# Fitting a minibinder to Leptospira cytochrome c oxidase Cbb3

An exposed phenylalanine marks this site on the Cbb3 cytochrome c oxidase of Leptospira. It sits in a largely hydrophobic helical stretch bordered by lysines. Nothing here is measured: every structure and outcome is a prediction.

Target sequence: MDSSTLSIDENQANLLWEQKCAVCHGVDGTPKDSILPKPKKLRGFGIKMGFFFGGDKMREGIFKTIRDGKNLTMPSFKNELSEEEIRALVKRIERF

Starting binder: SEELKVLESPEELRMFKRLGRRLLEAVAQSPDGAARLVAEAKDDDEAPFYGAHQSPEALEKLRRMYEAAERQ

A model of the two together, with the target as the first chain:
Amino acid sequence: MDSSTLSIDENQANLLWEQKCAVCHGVDGTPKDSILPKPKKLRGFGIKMGFFFGGDKMREGIFKTIRDGKNLTMPSFKNELSEEEIRALVKRIERF
Amino acid sequence: SEELKVLESPEELRMFKRLGRRLLEAVAQSPDGAARLVAEAKDDDEAPFYGAHQSPEALEKLRRMYEAAERQ
Repeated sequence: MDSSTLSIDENQANLLWEQKCAVCHGVDGTPKDSILPKPKKLRGFGIKMGFFFGGDKMREGIFKTIRDGKNLTMPSFKNELSEEEIRALVKRIERF
Repeated sequence: SEELKVLESPEELRMFKRLGRRLLEAVAQSPDGAARLVAEAKDDDEAPFYGAHQSPEALEKLRRMYEAAERQ
């Protein structure tokens, strides 16, 4: 393995999403209605505008939410995922 | 060119105009107007829109894009 693989590639990010996130957020960022309390939708107009106008501030906000958790419903992943893996998930969300 | 291309449908253009006007009016009234709209947001499309405009650069981009959208 060469040292240029310090980042998580797209296929690895897809697997992480399916393994860690999709049960609540859906494979495509649209959660099933049966999940309670229902997670926020992670695709659509609002989040697209968030990335378009917010840029790196939006990405950092999502990063912190994944790392630290939010409310009683979004768990913290700081002890389960590396920062590189969390940033790859942020990019995966942006690509929805 | 980059501005309006992100709006891929008439529904997105209409939503952008509605939320953009609301945000620009709130910011004009108070320095914390965007934060208030985020706190009051009821659906998943509103809060990320309002929260993305915390810098002067983002607000300037929004104003320019809003003016272009109104000409449509």

That phenylalanine, target F45, initially meets helices 2 and 4 of the 72-residue binder. Binder helix 1 lies against target K48, M49 and F52, and helix 5 against target F52 and F53. Each round mutates the running best and is compared with it.

## Round 1: F49W

The F49W variant's engagement with the target is predicted to remain steady. On binder helix 4, tryptophan keeps phenylalanine's contacts with target F45 and M49 and also reaches F53, without evident benefit. The starting design stays.

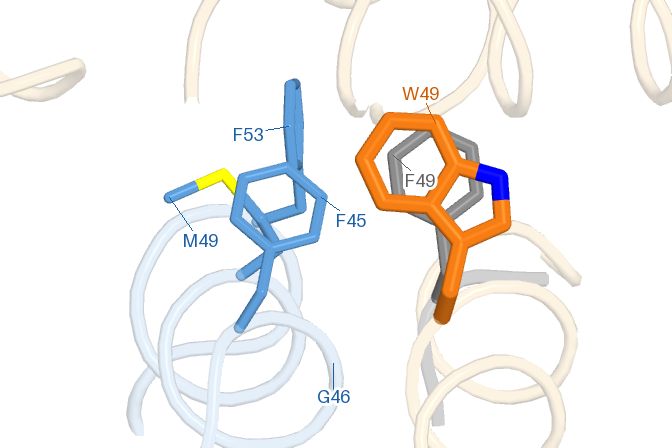
Binder F49W, with the old side chain gray, the new one orange, and target F45, G46, M49 and F53 blue. These views use one predicted model apiece and draw its polar contacts as dashes; the text counts only contacts that most of the models share.

## Round 2: E12F/F49D

The E12F/F49D variant is predicted to bind far less tightly than the running best. No reliable pose emerges. Losing the salt bridge from binder E12 on helix 2 to target K48 could hurt, as could placing aspartate against hydrophobic target F45 and M49.

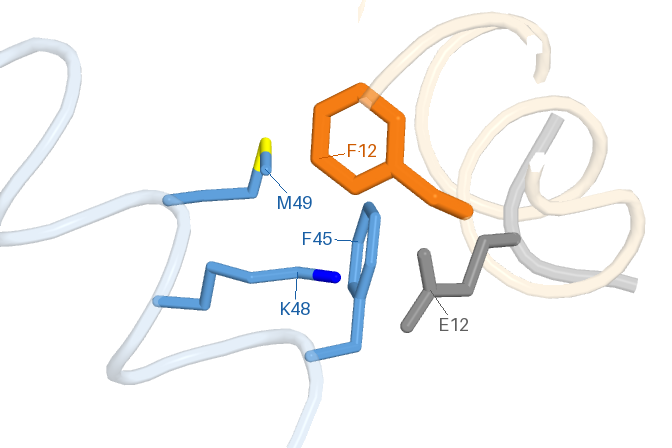
Binder E12F laid onto the earlier design's pose, beside target F45, K48 and M49.

## Round 3: P48F

For P48F, the predicted binding verdict is strongly favorable. Proline on binder helix 4 touches only target G46, whereas phenylalanine also reaches K40, L42, I47 and M58. The ring probably fills space that proline leaves empty, burying nonpolar surface. P48F is carried forward.

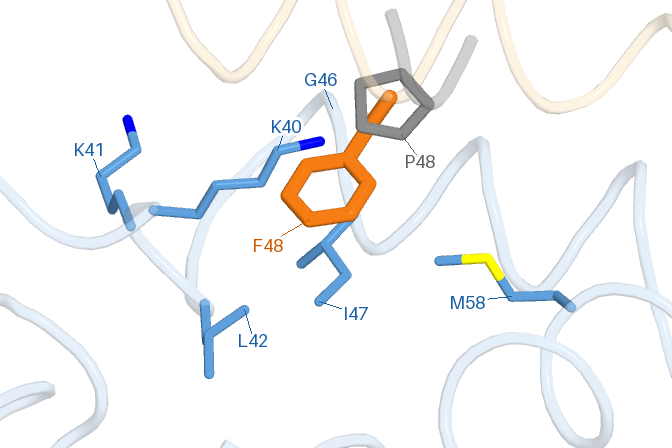
Binder P48F among target K40, K41, L42, G46, I47 and M58.

## Round 4: F49L

F49L is predicted to be unfavorable for binding. Leucine still touches target F45 and M49, but binder D45 loses its salt bridge to target K41. Since tryptophan is tolerated, this position seems to prefer an aromatic ring.

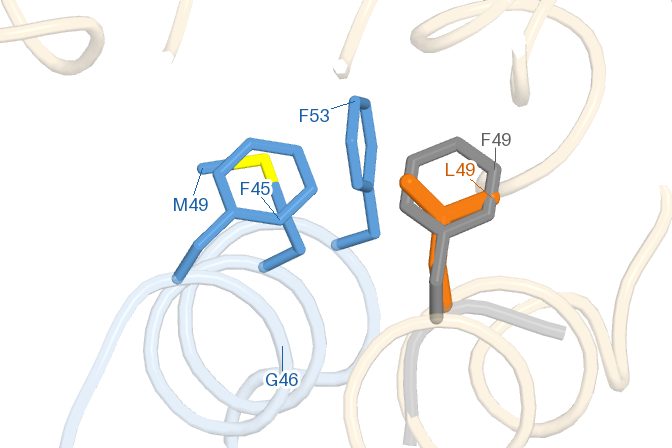
Binder F49L beside target F45, G46, M49 and F53.

## Round 5: A52S/H53L

With A52S/H53L, predicted engagement intensifies. Serine on binder helix 4 keeps alanine's contact with target G50, and leucine in the following loop replaces histidine against target F53. Leucine may suit that nonpolar ring better, but neither mutation is tested alone. Both join P48F in the running best.

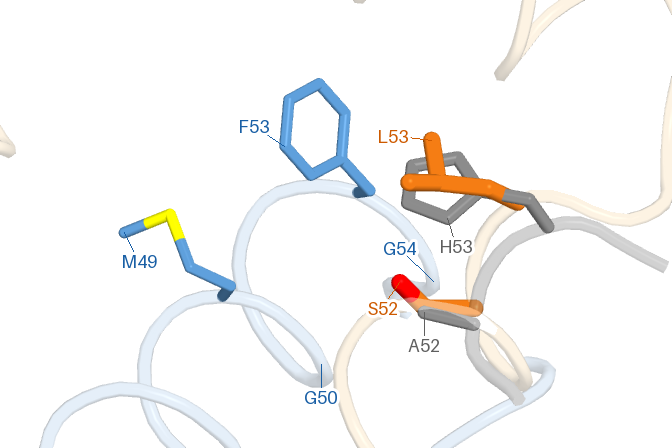
Binder A52S/H53L near target M49, G50, F53 and G54.

## Round 6: V6F/E8Q

The V6F/E8Q variant is predicted to bind less tightly than the running best. Phenylalanine on binder helix 1 retains valine's contacts, while glutamine in the next loop gives up the salt bridge to target K48. The lost charge is a plausible cause, though added bulk could contribute.

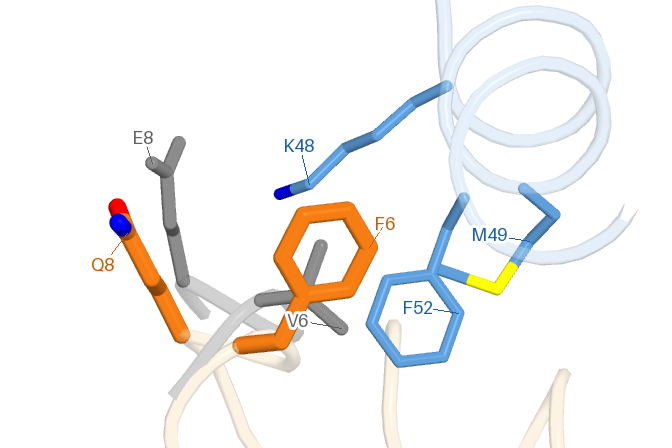
Binder V6F/E8Q with target K48, M49 and F52.

## Round 7: F16E/D45N

For F16E/D45N, the computed binding verdict is strongly unfavorable. The variant cannot be placed with confidence. In the running best, binder F16 on helix 2 rests against target F45 and F53, and binder D45 on helix 4 pairs with target K41. Charging the former and neutralizing the latter could each be costly.

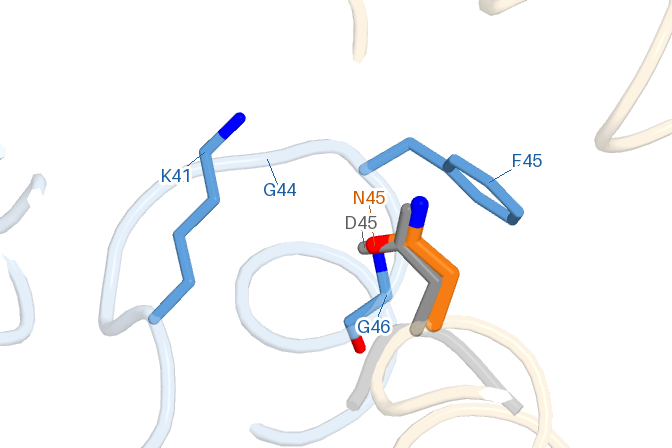
Binder D45N near target K41, G44, F45 and G46.

## Round 8: K61L

K61L is expected to be neutral for binding. On binder helix 5, leucine loses lysine's hydrogen bond to the backbone of target F52 but still lies against F52 and F53. That bond appears dispensable, and the running best is unchanged.

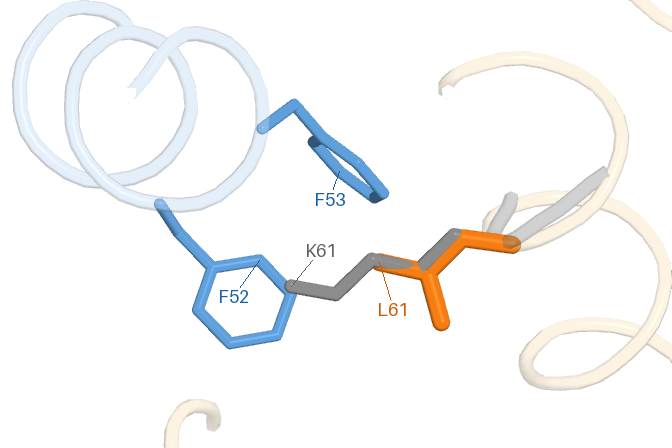
Binder K61L beside target F52 and F53.

## Round 9: E3Y/F48A

The E3Y/F48A variant's modelled engagement fades. Tyrosine on binder helix 1 only grazes target F52, which glutamate rested against. Alanine at binder position 48 touches just target G46, as proline did, so the ring's lost packing probably contributes.

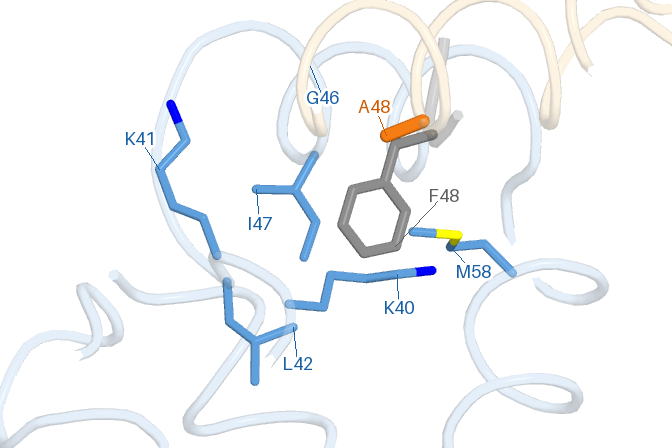
Binder F48A among target K40, K41, L42, G46, I47 and M58.

## Round 10: A47E

Taken alone, the A47E variant is expected to bind about as tightly as the running best. Alanine on binder helix 4 has no lasting target contact, while glutamate forms a salt bridge with target K40. Exposed charge pairs compete with water, which may explain the lack of gain. A47E is not kept.

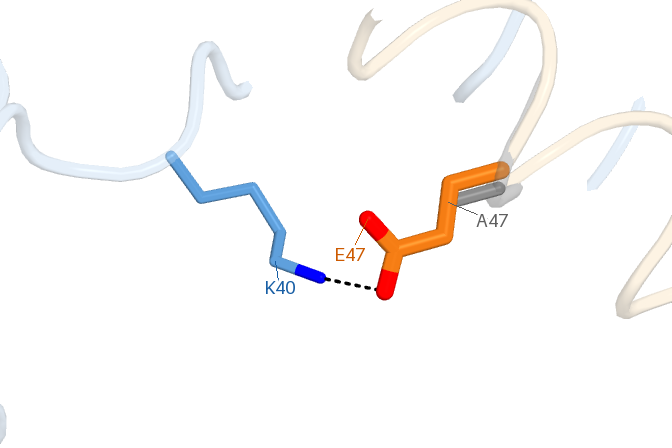
Binder A47E beside target K40.

## Round 11: E12A/M65A

For E12A/M65A, the modelled binding verdict is unfavorable. Binder position 12 loses its salt bridge to target K48 and scarcely reaches F45, while position 65 on binder helix 5 loses target F52. Binder V6 also sheds contacts, suggesting that the shortened side chains loosen neighboring parts of the interface.

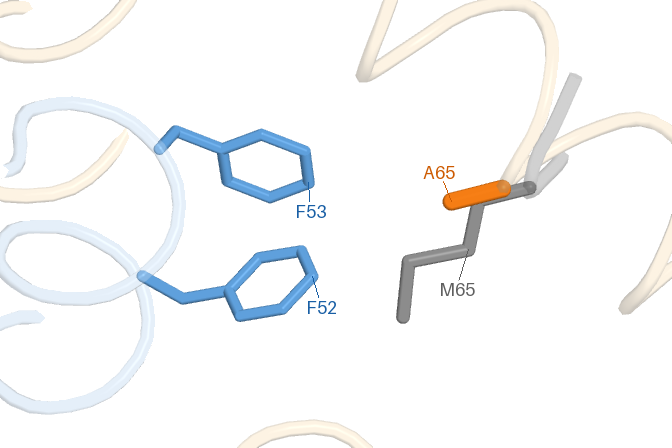
Binder M65A with target F52 and F53.

## Round 12: F16Q

F16Q is predicted to be strongly unfavorable for binding. Glutamine keeps target F45 but loses F53, and binder V6 and M65 both lose target F52. This single mutation isolates binder F16, whose ring seems to brace the interface by spanning the two target phenylalanines.

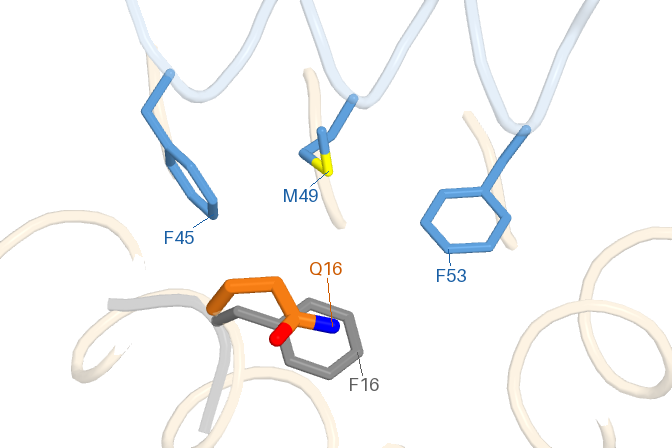
Binder F16Q near target F45, M49 and F53.

## Round 13: E12K/K61A

With E12K/K61A, engagement is expected to fade. Binder K12 still touches target F45 but cannot pair with K48, and binder E8 loses its bridge to that lysine too. Binder A61 keeps target F53 but loses F52. Charge repulsion and reduced packing may both matter.

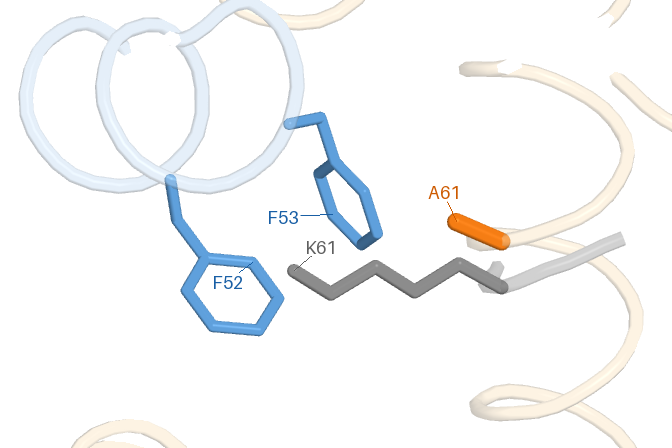
Binder K61A beside target F52 and F53.

## Round 14: E8K/F48Y

The E8K/F48Y variant is predicted to bind less tightly than the running best. Lysine forfeits the salt bridge to target K48. Tyrosine gains a hydrogen bond to the backbone of target K41 but loses K40 and L42. The new bond apparently does not offset the combined losses.

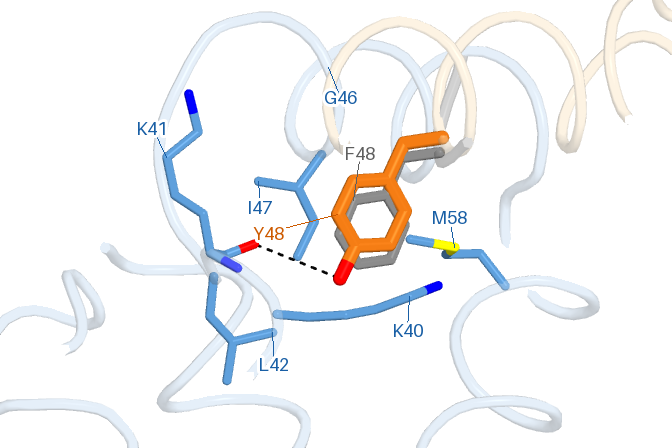
Binder F48Y among target K40, K41, L42, G46, I47 and M58.

## Round 15: K61Y

For K61Y, the predicted binding verdict is neutral. Tyrosine rests on target F52 but gives up the backbone hydrogen bond and the F53 contact. Together with K61L, this suggests that various large side chains serve here. The running best keeps lysine.

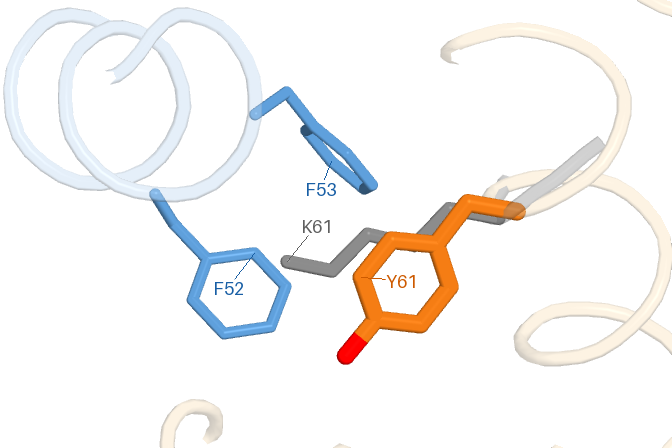
Binder K61Y with target F52 and F53.

## Round 16: E8A/D44E

E8A/D44E is computed to be unfavorable for binding. Alanine removes a salt bridge to target K48. On binder helix 4, the longer glutamate keeps target K40 but loses aspartate's packing and backbone hydrogen bond with K41, and binder F48 loses target L42. Either mutation could be responsible.

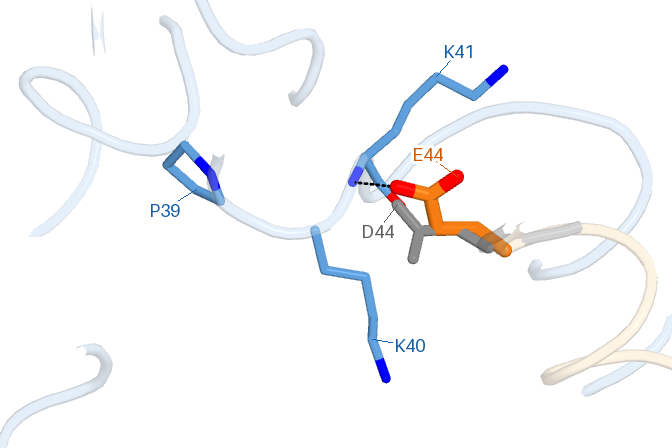
Binder D44E near target P39, K40 and K41.

## Round 17: F16Y/L62I

The F16Y/L62I variant's predicted engagement fades sharply. Tyrosine keeps target F45 and F53 and adds M49, while isoleucine on binder helix 5 still meets target F53. Elsewhere, binder F49 trades target F45 for F53, and binder L53 loses target F53. A poorly accommodated hydroxyl is one possibility, but these shifts do not clearly explain so large a drop.

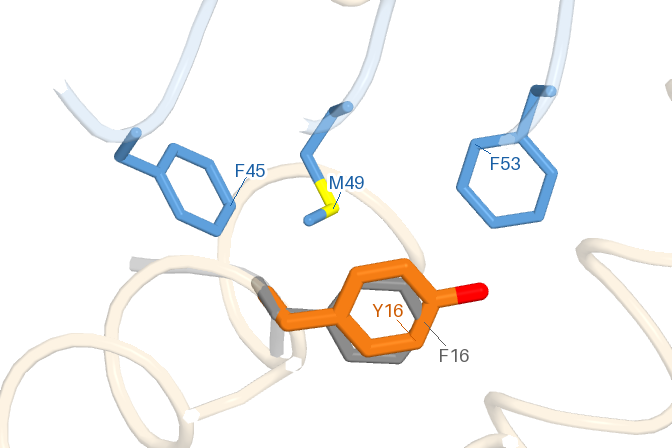
Binder F16Y beside target F45, M49 and F53.

## Round 18: L62A

Taken alone, the L62A variant is predicted to bind about as tightly as the running best. Alanine still touches target F53, so leucine's bulk seems unnecessary at this spot on binder helix 5. The mutation is not carried forward.

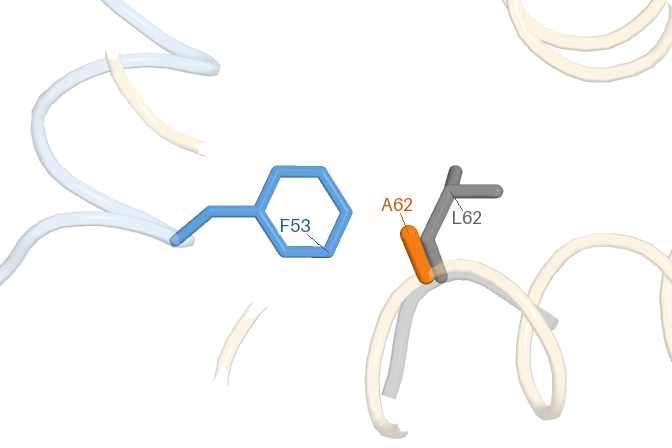
Binder L62A with target F53.

## Round 19: E12V/F48L

For E12V/F48L, the modelled binding verdict is strongly unfavorable. Valine keeps target F45, but the salt bridges from binder positions 8 and 12 to target K48 disappear. Leucine keeps target G46 and I47 while losing K40, L42 and M58. Weakening separate regions at once may explain the severity.

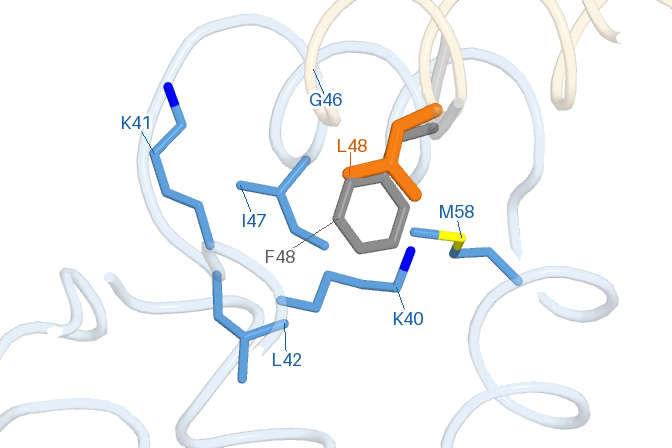
Binder F48L among target K40, K41, L42, G46, I47 and M58.

## The overall best: P48F/A52S/H53L

The best design carries P48F/A52S/H53L. It is predicted to bind far better than the starting design, and its interface is modelled with confidence.

Final binder: SEELKVLESPEELRMFKRLGRRLLEAVAQSPDGAARLVAEAKDDDEAFFYGSLQSPEALEKLRRMYEAAERQ

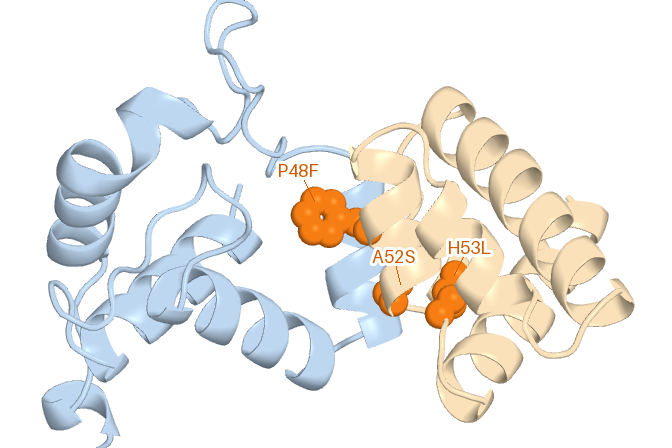
The final complex, with the target pale blue, the binder pale orange, and the P48F/A52S/H53L side chains as orange spheres.

## What this target wants

The predictions favor an aromatic core. Phenylalanine at binder position 48, reaching target L42, I47 and M58, gives the clearest gain. Binder position 16 favors phenylalanine across target F45 and F53, and binder position 49 accepts phenylalanine or tryptophan against target F45 and M49. Binder S52 and L53 help as a pair, while binder V6 and M65 cover target F52.

Around that core, the predictions favor keeping the acids: binder E8 and E12 facing target K48, and binder D44 and D45 facing target K41. This evidence is less direct, because these residues change only in double mutations. Binder positions 47, 61 and 62 tolerate the single substitutions tried, without gain.

The predictions argue against a polar side chain at binder position 16 and leucine at 49. Less conclusively, they also disfavor aspartate at binder position 49, alanine, leucine or tyrosine in place of binder F48, and neutral or positive replacements for the acids facing target K48.